The target is a RimK/LysX family protein from Endozoicomonas: MQFSANFPGLPAVAALALLFISNAYSRAETTQTQQKCRMGDRYLFGLQERIDQIDEFPTQINALIDSGSTLSSMDARDIKIRKHANGTLWVHFAVPTSVNQQEMVKMAKPLKRYARVQTHSGIPQKRPVIEAIIRLGPVETRTDFSLTTRSRFKHQVLLGTNTLRNLAVIDLSQEFLLKKHCLRISHQP

The starting design is a 63-residue minibinder: SEIDFQELLDEIQDAYEAGDLDLFRRLASRLLASVSNTDIEFVRVPNGDGNGAPKLEIIFRPR

Modelled complex:
Amino acid sequence: MQFSANFPGLPAVAALALLFISNAYSRAETTQTQQKCRMGDRYLFGLQERIDQIDEFPTQINALIDSGSTLSSMDARDIKIRKHANGTLWVHFAVPTSVNQQEMVKMAKPLKRYARVQTHSGIPQKRPVIEAIIRLGPVETRTDFSLTTRSRFKHQVLLGTNTLRNLAVIDLSQEFLLKKHCLRISHQP
Amino acid sequence: SEIDFQELLDEIQDAYEAGDLDLFRRLASRLLASVSNTDIEFVRVPNGDGNGAPKLEIIFRPR
């Protein structure tokens, strides 16, 4: 009858390996995650970002990144709905283009929708809705805005999920990340 | 003529949401007669809490 050969282990080698393993423990990596312009196909946004253009008009206004709202809003003054010569309805309004609200531009846009907008105050508001193109550093997007007067508020633009979906990942601990981390592409001939 | 379209749109929404369908139809007809080259759609929007009367939004689509 053949006996099976069992080799005893090498306990001295195992003990030395355990000593090296215990000394090889180091603290977890503490490398800070670097801020970057993009995360995949989306841009990294903070709690607020700067809008530097609305349609053809240069701006320097701050937008609140408002993931709690489904529809973006824009501060507008002297809002008037007028019929143009071709019989279509247009919204005429003035938009502040600076954070101190001292510079305004007059705009006229097709009335896209007349909407009821739920506010955090609990009283819905009736607002015209228009479409505009905005630029935030390297980001350019066409999106809908409800129009209302926001002269008393810190932010003249709120970007809701209609604008942010498929565009942004939000870092709730920071702000102005597009300016900080993205190359600004100035249009140069 | 100078129709106050913001007031007219407000009144259309208010009449619909109050259930005054006769007033709603009259005001909606006035809007439709005042605008051209536009398809106008009246859309019921659910109340946010699900228990209130439906709200009205008005959509303007150029032809």

The site consists of target strands and adjoining loops, with a hydrophobic patch (Ile81, Leu89, Leu111, Tyr114) and several basic residues (Lys83, Lys112, Arg113, Arg116, Lys126). The binder lays its first helix across this surface and pairs its second strand with the backbone of target Lys112 and Tyr114. The end of its second helix and the following loop meet target Lys83, Asn86, Gly87 and Leu89.

Binding is never measured here; all structures and outcomes are computed predictions. Each step mutates the parent, meaning the best binder design so far, and is compared with it.

Step 1 makes S36T in the binder loop, where Ser36 hydrogen-bonds to the backbone of target Asn86 and pairs its own backbone with that of Gly87. When introduced into this binder, S36T is predicted to impair binding severely. The variant has no reliable placement on the target. Threonine keeps the hydroxyl, so its branching methyl group may be disturbing the shape of the loop.

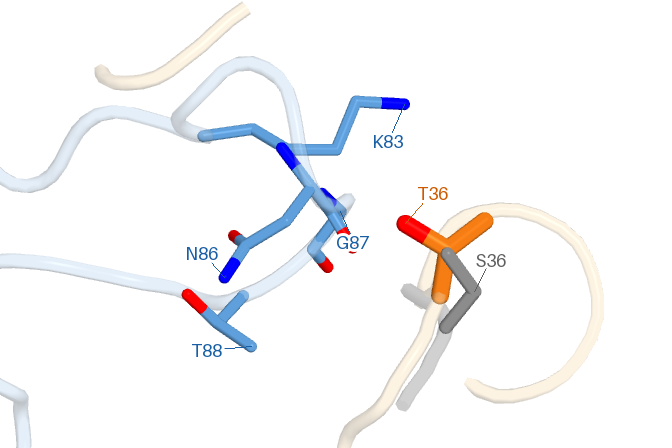
S36T overlaid on the parent's pose, with the old side chain gray, the new one orange and target Lys83, Asn86, Gly87 and Thr88 blue. Only one of the repeated predictions is pictured each time, with dashes for its possible hydrogen bonds; the text goes by what most predictions agree on, which may be fewer bonds.

Step 2, V35F, enlarges the neighboring loop residue, which rests against target Leu89. Modelling V35F suggests much poorer binding. No well-defined complex emerges, possibly because a phenyl ring, although hydrophobic, needs more room than valine occupies.

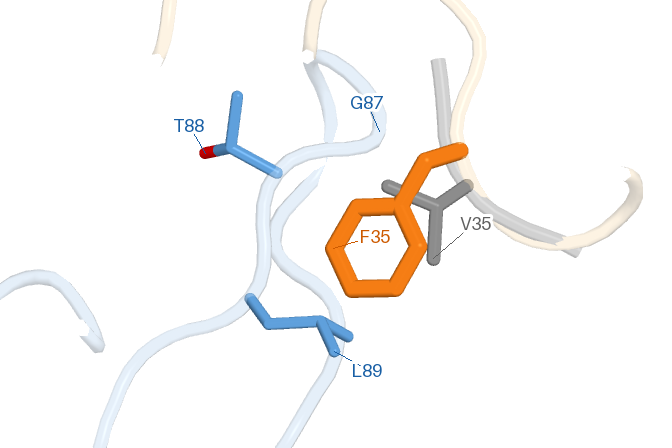
V35F overlaid on the parent's pose, beside target Gly87, Thr88 and Leu89.

Step 3, N37S, shortens a loop side chain that hydrogen-bonds to the backbone of target Asn86. The predicted verdict on N37S is greatly worsened binding. The binder's position becomes uncertain; serine may be too short to make the bond that asparagine supplies.

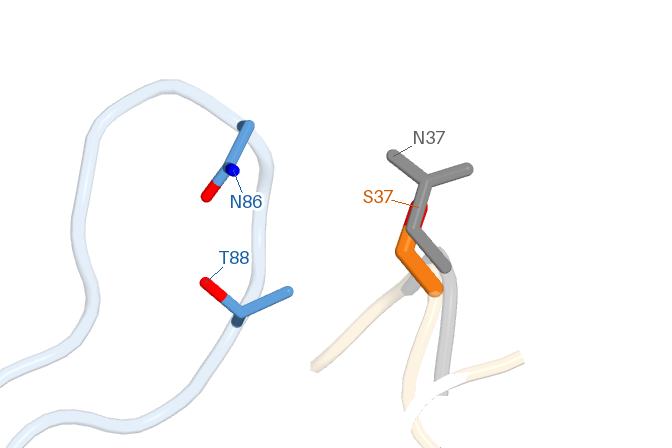
N37S with target Asn86 and Thr88.

Step 4 moves to the first helix with L9K, replacing a leucine that lies against target Tyr114. In this binder, L9K is expected to weaken binding sharply. The variant does not dock convincingly. A likely cause is the cost of putting a charged amine where leucine provides a nonpolar surface for the ring.

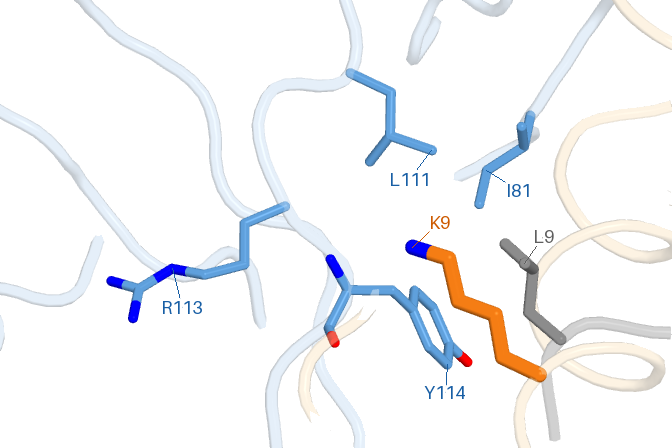
L9K superimposed on the parent's pose, near target Ile81, Leu111, Arg113 and Tyr114.

Step 5 makes Q13Y one helical turn along. Binder Gln13 hydrogen-bonds to the backbone of target Tyr114 and touches both Tyr114 and Arg116. Modelling Q13Y suggests poorer binding. Tyr13 lies against target Ala115, Arg116 and Lys126, but has neither the hydrogen bond nor the packing with Tyr114. The rigid ring apparently gains too little from its new neighbors to make up for leaving Tyr114 altogether.

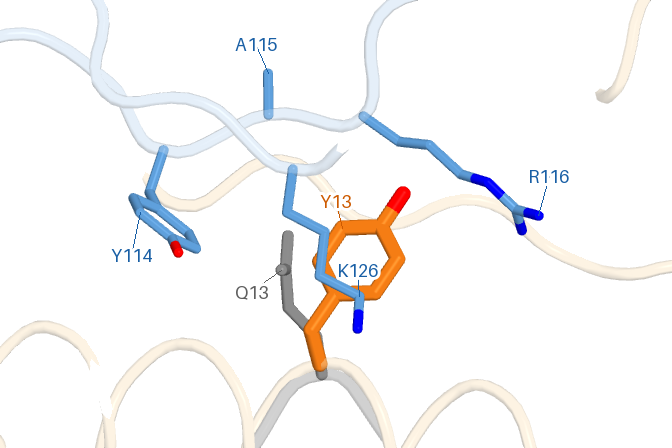
Q13Y with target Tyr114, Ala115, Arg116 and Lys126.

Step 6, I58W, falls in the second strand, where binder Ile58 shares a backbone hydrogen bond with target Tyr114. The computed verdict on I58W is far weaker binding. No dependable bound arrangement is found. Tryptophan has the same backbone groups, but its bulk may keep the strands apart, and isoleucine's strong preference for strand geometry is lost.

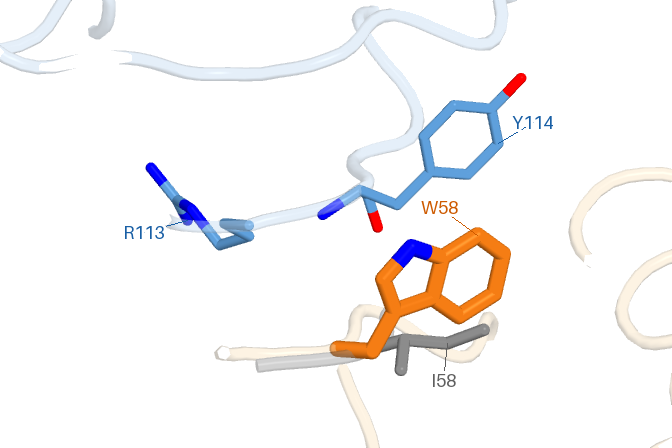
I58W laid onto the parent's pose, beside target Arg113 and Tyr114.

Step 7 returns to the first helix with E17N. Binder Glu17 lies against target Arg116 and forms a salt bridge with it. Once introduced, E17N is predicted to impair binding heavily. The complex is too uncertain for contacts to be assigned. Asparagine is shorter and neutral, so loss of the salt bridge is a plausible cause, perhaps compounded by its poor fit to helices.

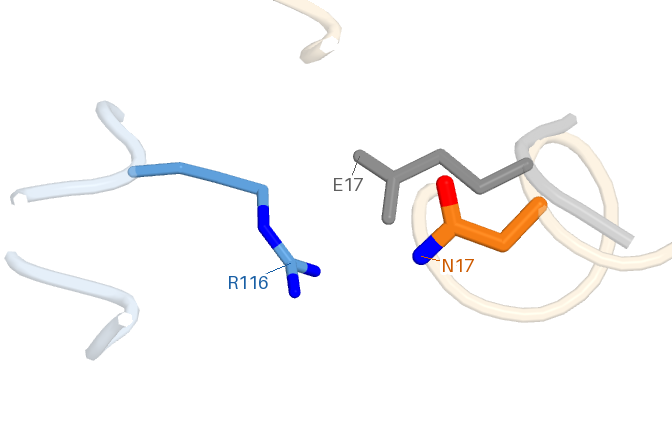
E17N overlaid on the parent's pose, with target Arg116.

Step 8, D14Q, alters a residue of the same helix that forms salt bridges with target Arg116 and Lys126. Evaluating D14Q computationally suggests much poorer binding. The binder finds no clear position. Glutamine suits a helix and can hydrogen-bond, which points to the missing negative charge as the likely problem.

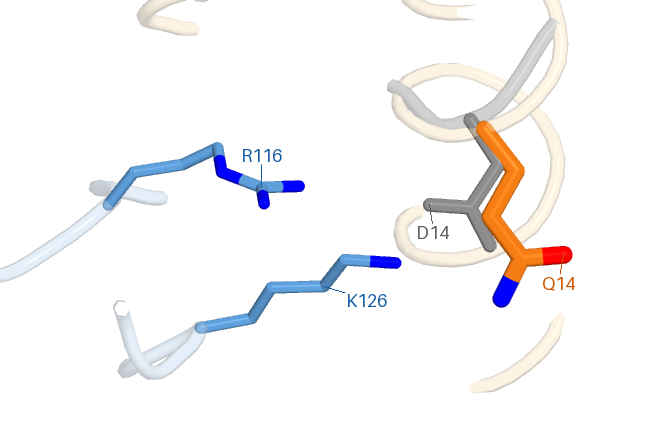
D14Q superimposed on the parent's pose, with target Arg116 and Lys126.

Step 9 makes F60R in the second strand. Binder Phe60 nestles among target Leu89, Leu111, Lys112 and Arg113, and its backbone hydrogen-bonds to that of Lys112. For F60R, the predicted verdict is a large loss of binding. No credible complex results. Arginine probably suits neither the nonpolar leucines nor the positive charges beside them.

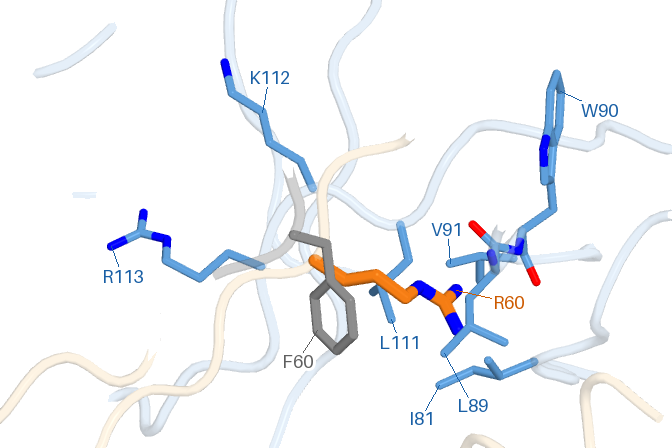
F60R laid onto the parent's pose, among target residues including Leu89, Leu111, Lys112 and Arg113.

Step 10, S34Y, sits at the end of the second helix, where the backbone of binder Ser34 hydrogen-bonds to target Lys83. Placed in this binder, S34Y is expected to impair binding greatly. The docking is unresolved. The original bond does not need the serine side chain, so the ring may instead crowd the interface or distort the end of the helix.

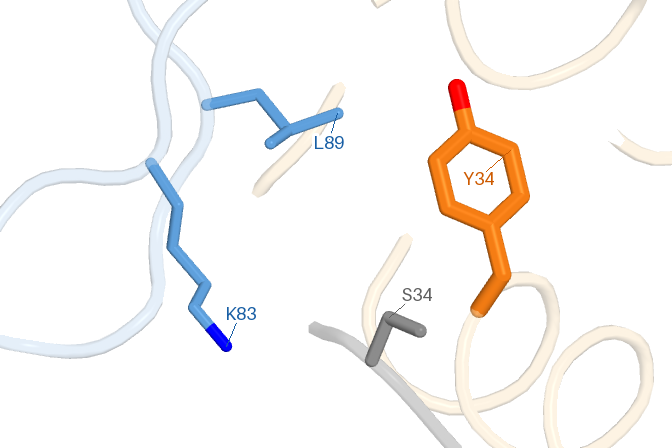
S34Y overlaid on the parent's pose, near target Lys83 and Leu89.

Step 11, F60W, puts a larger aromatic group where binder Phe60 meets target Leu89, Leu111, Lys112 and Arg113. Modelling F60W suggests far poorer binding. The variant cannot be placed reliably. Aromatic character alone seems insufficient, and the indole may not fit the space that holds a phenyl ring.

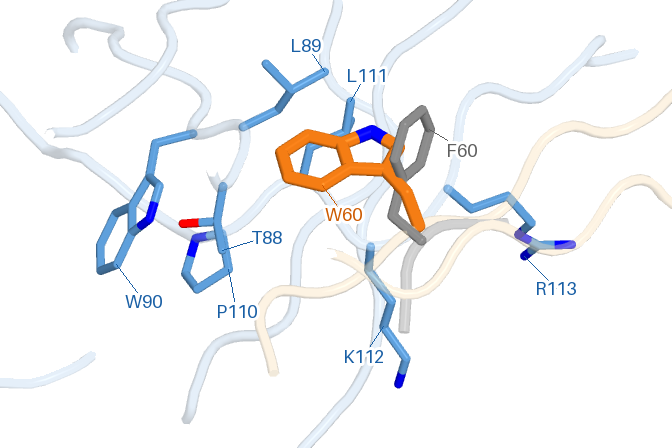
F60W superimposed on the parent's pose, among target residues including Leu89, Leu111, Lys112 and Arg113.

Step 12 makes Q13M, replacing the first-helix glutamine that touches target Tyr114 and Arg116 and hydrogen-bonds to the Tyr114 backbone. The computed verdict on Q13M is improved binding, and this variant becomes the parent. Met13 gives up the hydrogen bond but lies against target Tyr114, Ala115, Arg116 and Lys126. It thus reaches the same new neighbors as tyrosine does while staying in contact with Tyr114. A flexible, nonpolar chain can plausibly follow the ring and the hydrocarbon stems of the basic residues closely enough to outweigh the lost bond.

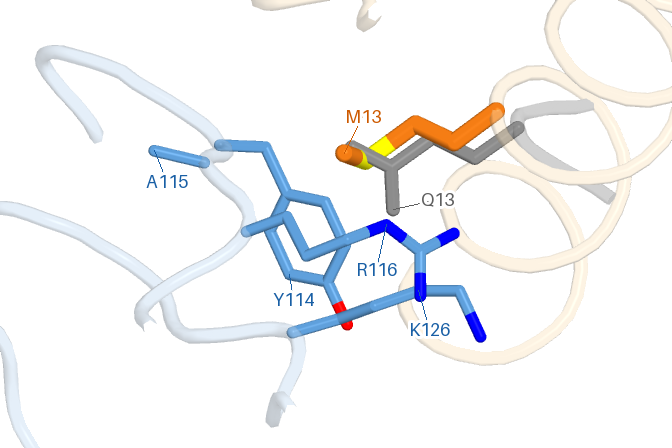
Q13M with target Tyr114, Ala115, Arg116 and Lys126.

Step 13 repeats S34Y on the parent carrying Q13M, in which the Ser34 backbone still bonds to target Lys83. When added to this binder, S34Y is predicted to impair binding severely. Again no trustworthy complex forms, suggesting that the gain at position 13 does not relieve the difficulty tyrosine causes here.

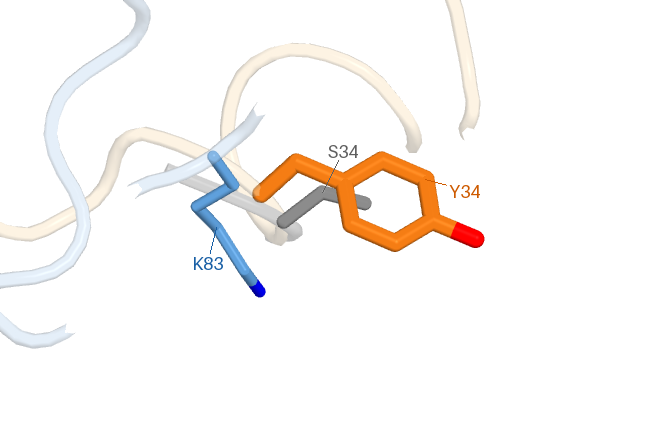
S34Y laid onto the pose of the Q13M parent, beside target Lys83.

Step 14, E17Q, exchanges the carboxylate of binder Glu17, still salt-bridged to target Arg116, for an amide. Modelling E17Q suggests much weaker binding. The binder's placement is again doubtful. Glutamine preserves length and is comfortable in a helix, so lost charge is the simplest explanation covering both E17Q and E17N.

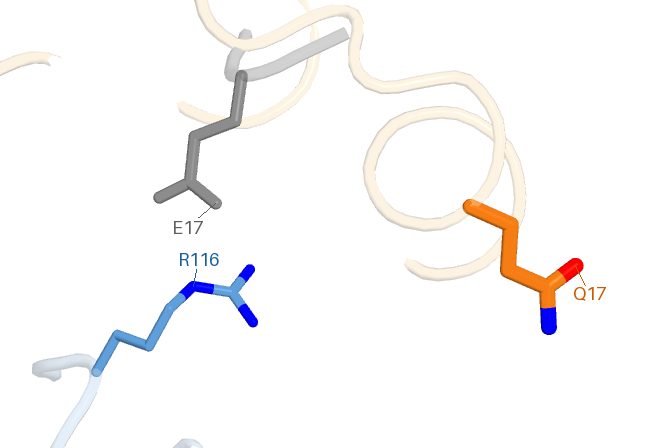
E17Q overlaid on the parent's pose, with target Arg116.

Step 15, F60H, puts a smaller ring in place of binder Phe60, which retains its contacts with target Leu89, Leu111, Lys112 and Arg113 in this parent. The predicted verdict on F60H is greatly worsened binding. No clear binding mode emerges. Histidine is more polar and probably covers the leucines poorly. Together with F60R and F60W, this suggests that both size and hydrophobicity matter here.

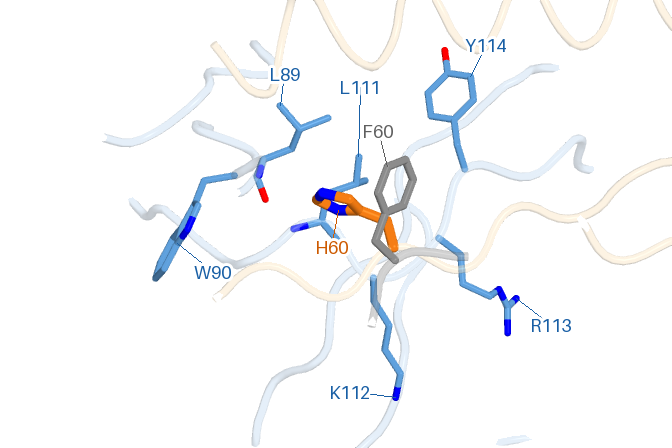
F60H superimposed on the parent's pose, among target residues including Leu89, Leu111, Lys112 and Arg113.

Step 16 makes L32R in the second helix, where binder Leu32 has no consistent contact with the target. When introduced into this binder, L32R is predicted to improve binding, and the mutation is kept. Arg32 makes no persistent contact with the target either, so the interface contacts do not explain the gain.

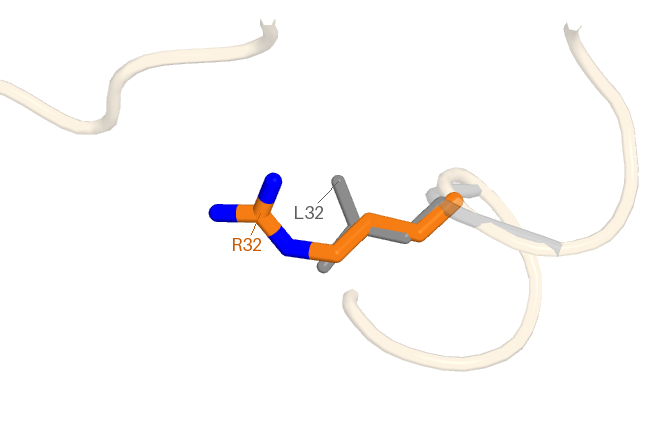
L32R, with no target residue near enough to be drawn.

The best design is Q13M+L32R, which has a confidently modelled interface and is predicted to bind far better than the starting design: SEIDFQELLDEIMDAYEAGDLDLFRRLASRLRASVSNTDIEFVRVPNGDGNGAPKLEIIFRPR

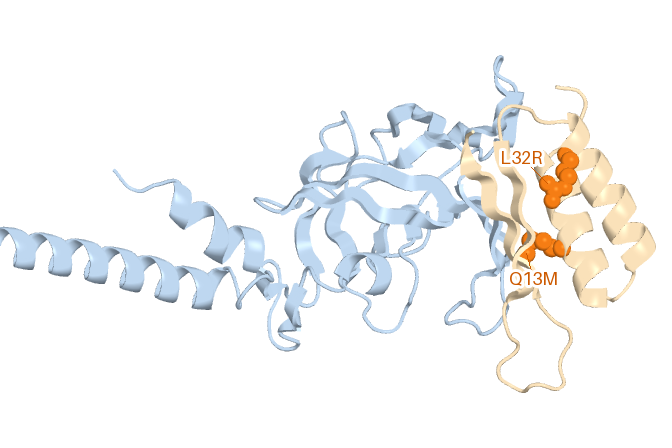
The whole final complex, with the target pale blue, the binder pale orange and the Q13M+L32R side chains as orange spheres.

The predictions favor a binder that combines strand pairing, closely fitted nonpolar side chains and acidic partners for the target's basic residues. Binder Ile58 and Phe60 pair with the backbone of target Tyr114 and Lys112. Position 58 prefers isoleucine to tryptophan, and position 60 prefers a phenyl ring against target Leu89 and Leu111 to a larger, more polar or charged group. Alongside, binder Glu57 forms a salt bridge with target Arg113 and Ile59 rests against it, although neither is tested by mutation.

On the first helix, the favored pattern is nonpolar Leu9 and flexible Met13 against target Tyr114, with negative charges at Asp14, facing target Arg116 and Lys126, and at Glu17, facing Arg116. Binder Phe5 covers target Ile81, Lys83 and Leu89, and binder Asp10 hydrogen-bonds to target Tyr114; both are also untested. Around the target's Asn86 and Gly87 loop, the predictions favor keeping the binder's compact Ser34, Val35, Ser36 and Asn37. Arginine is preferred to leucine at binder position 32, for no evident interfacial reason.

The binder changes that the predictions argue against are neutralizing positions 14 or 17, putting a positive charge at 9 or 60, adding bulky rings at 13, 34, 35 or 58, and making even modest substitutions at 36 and 37.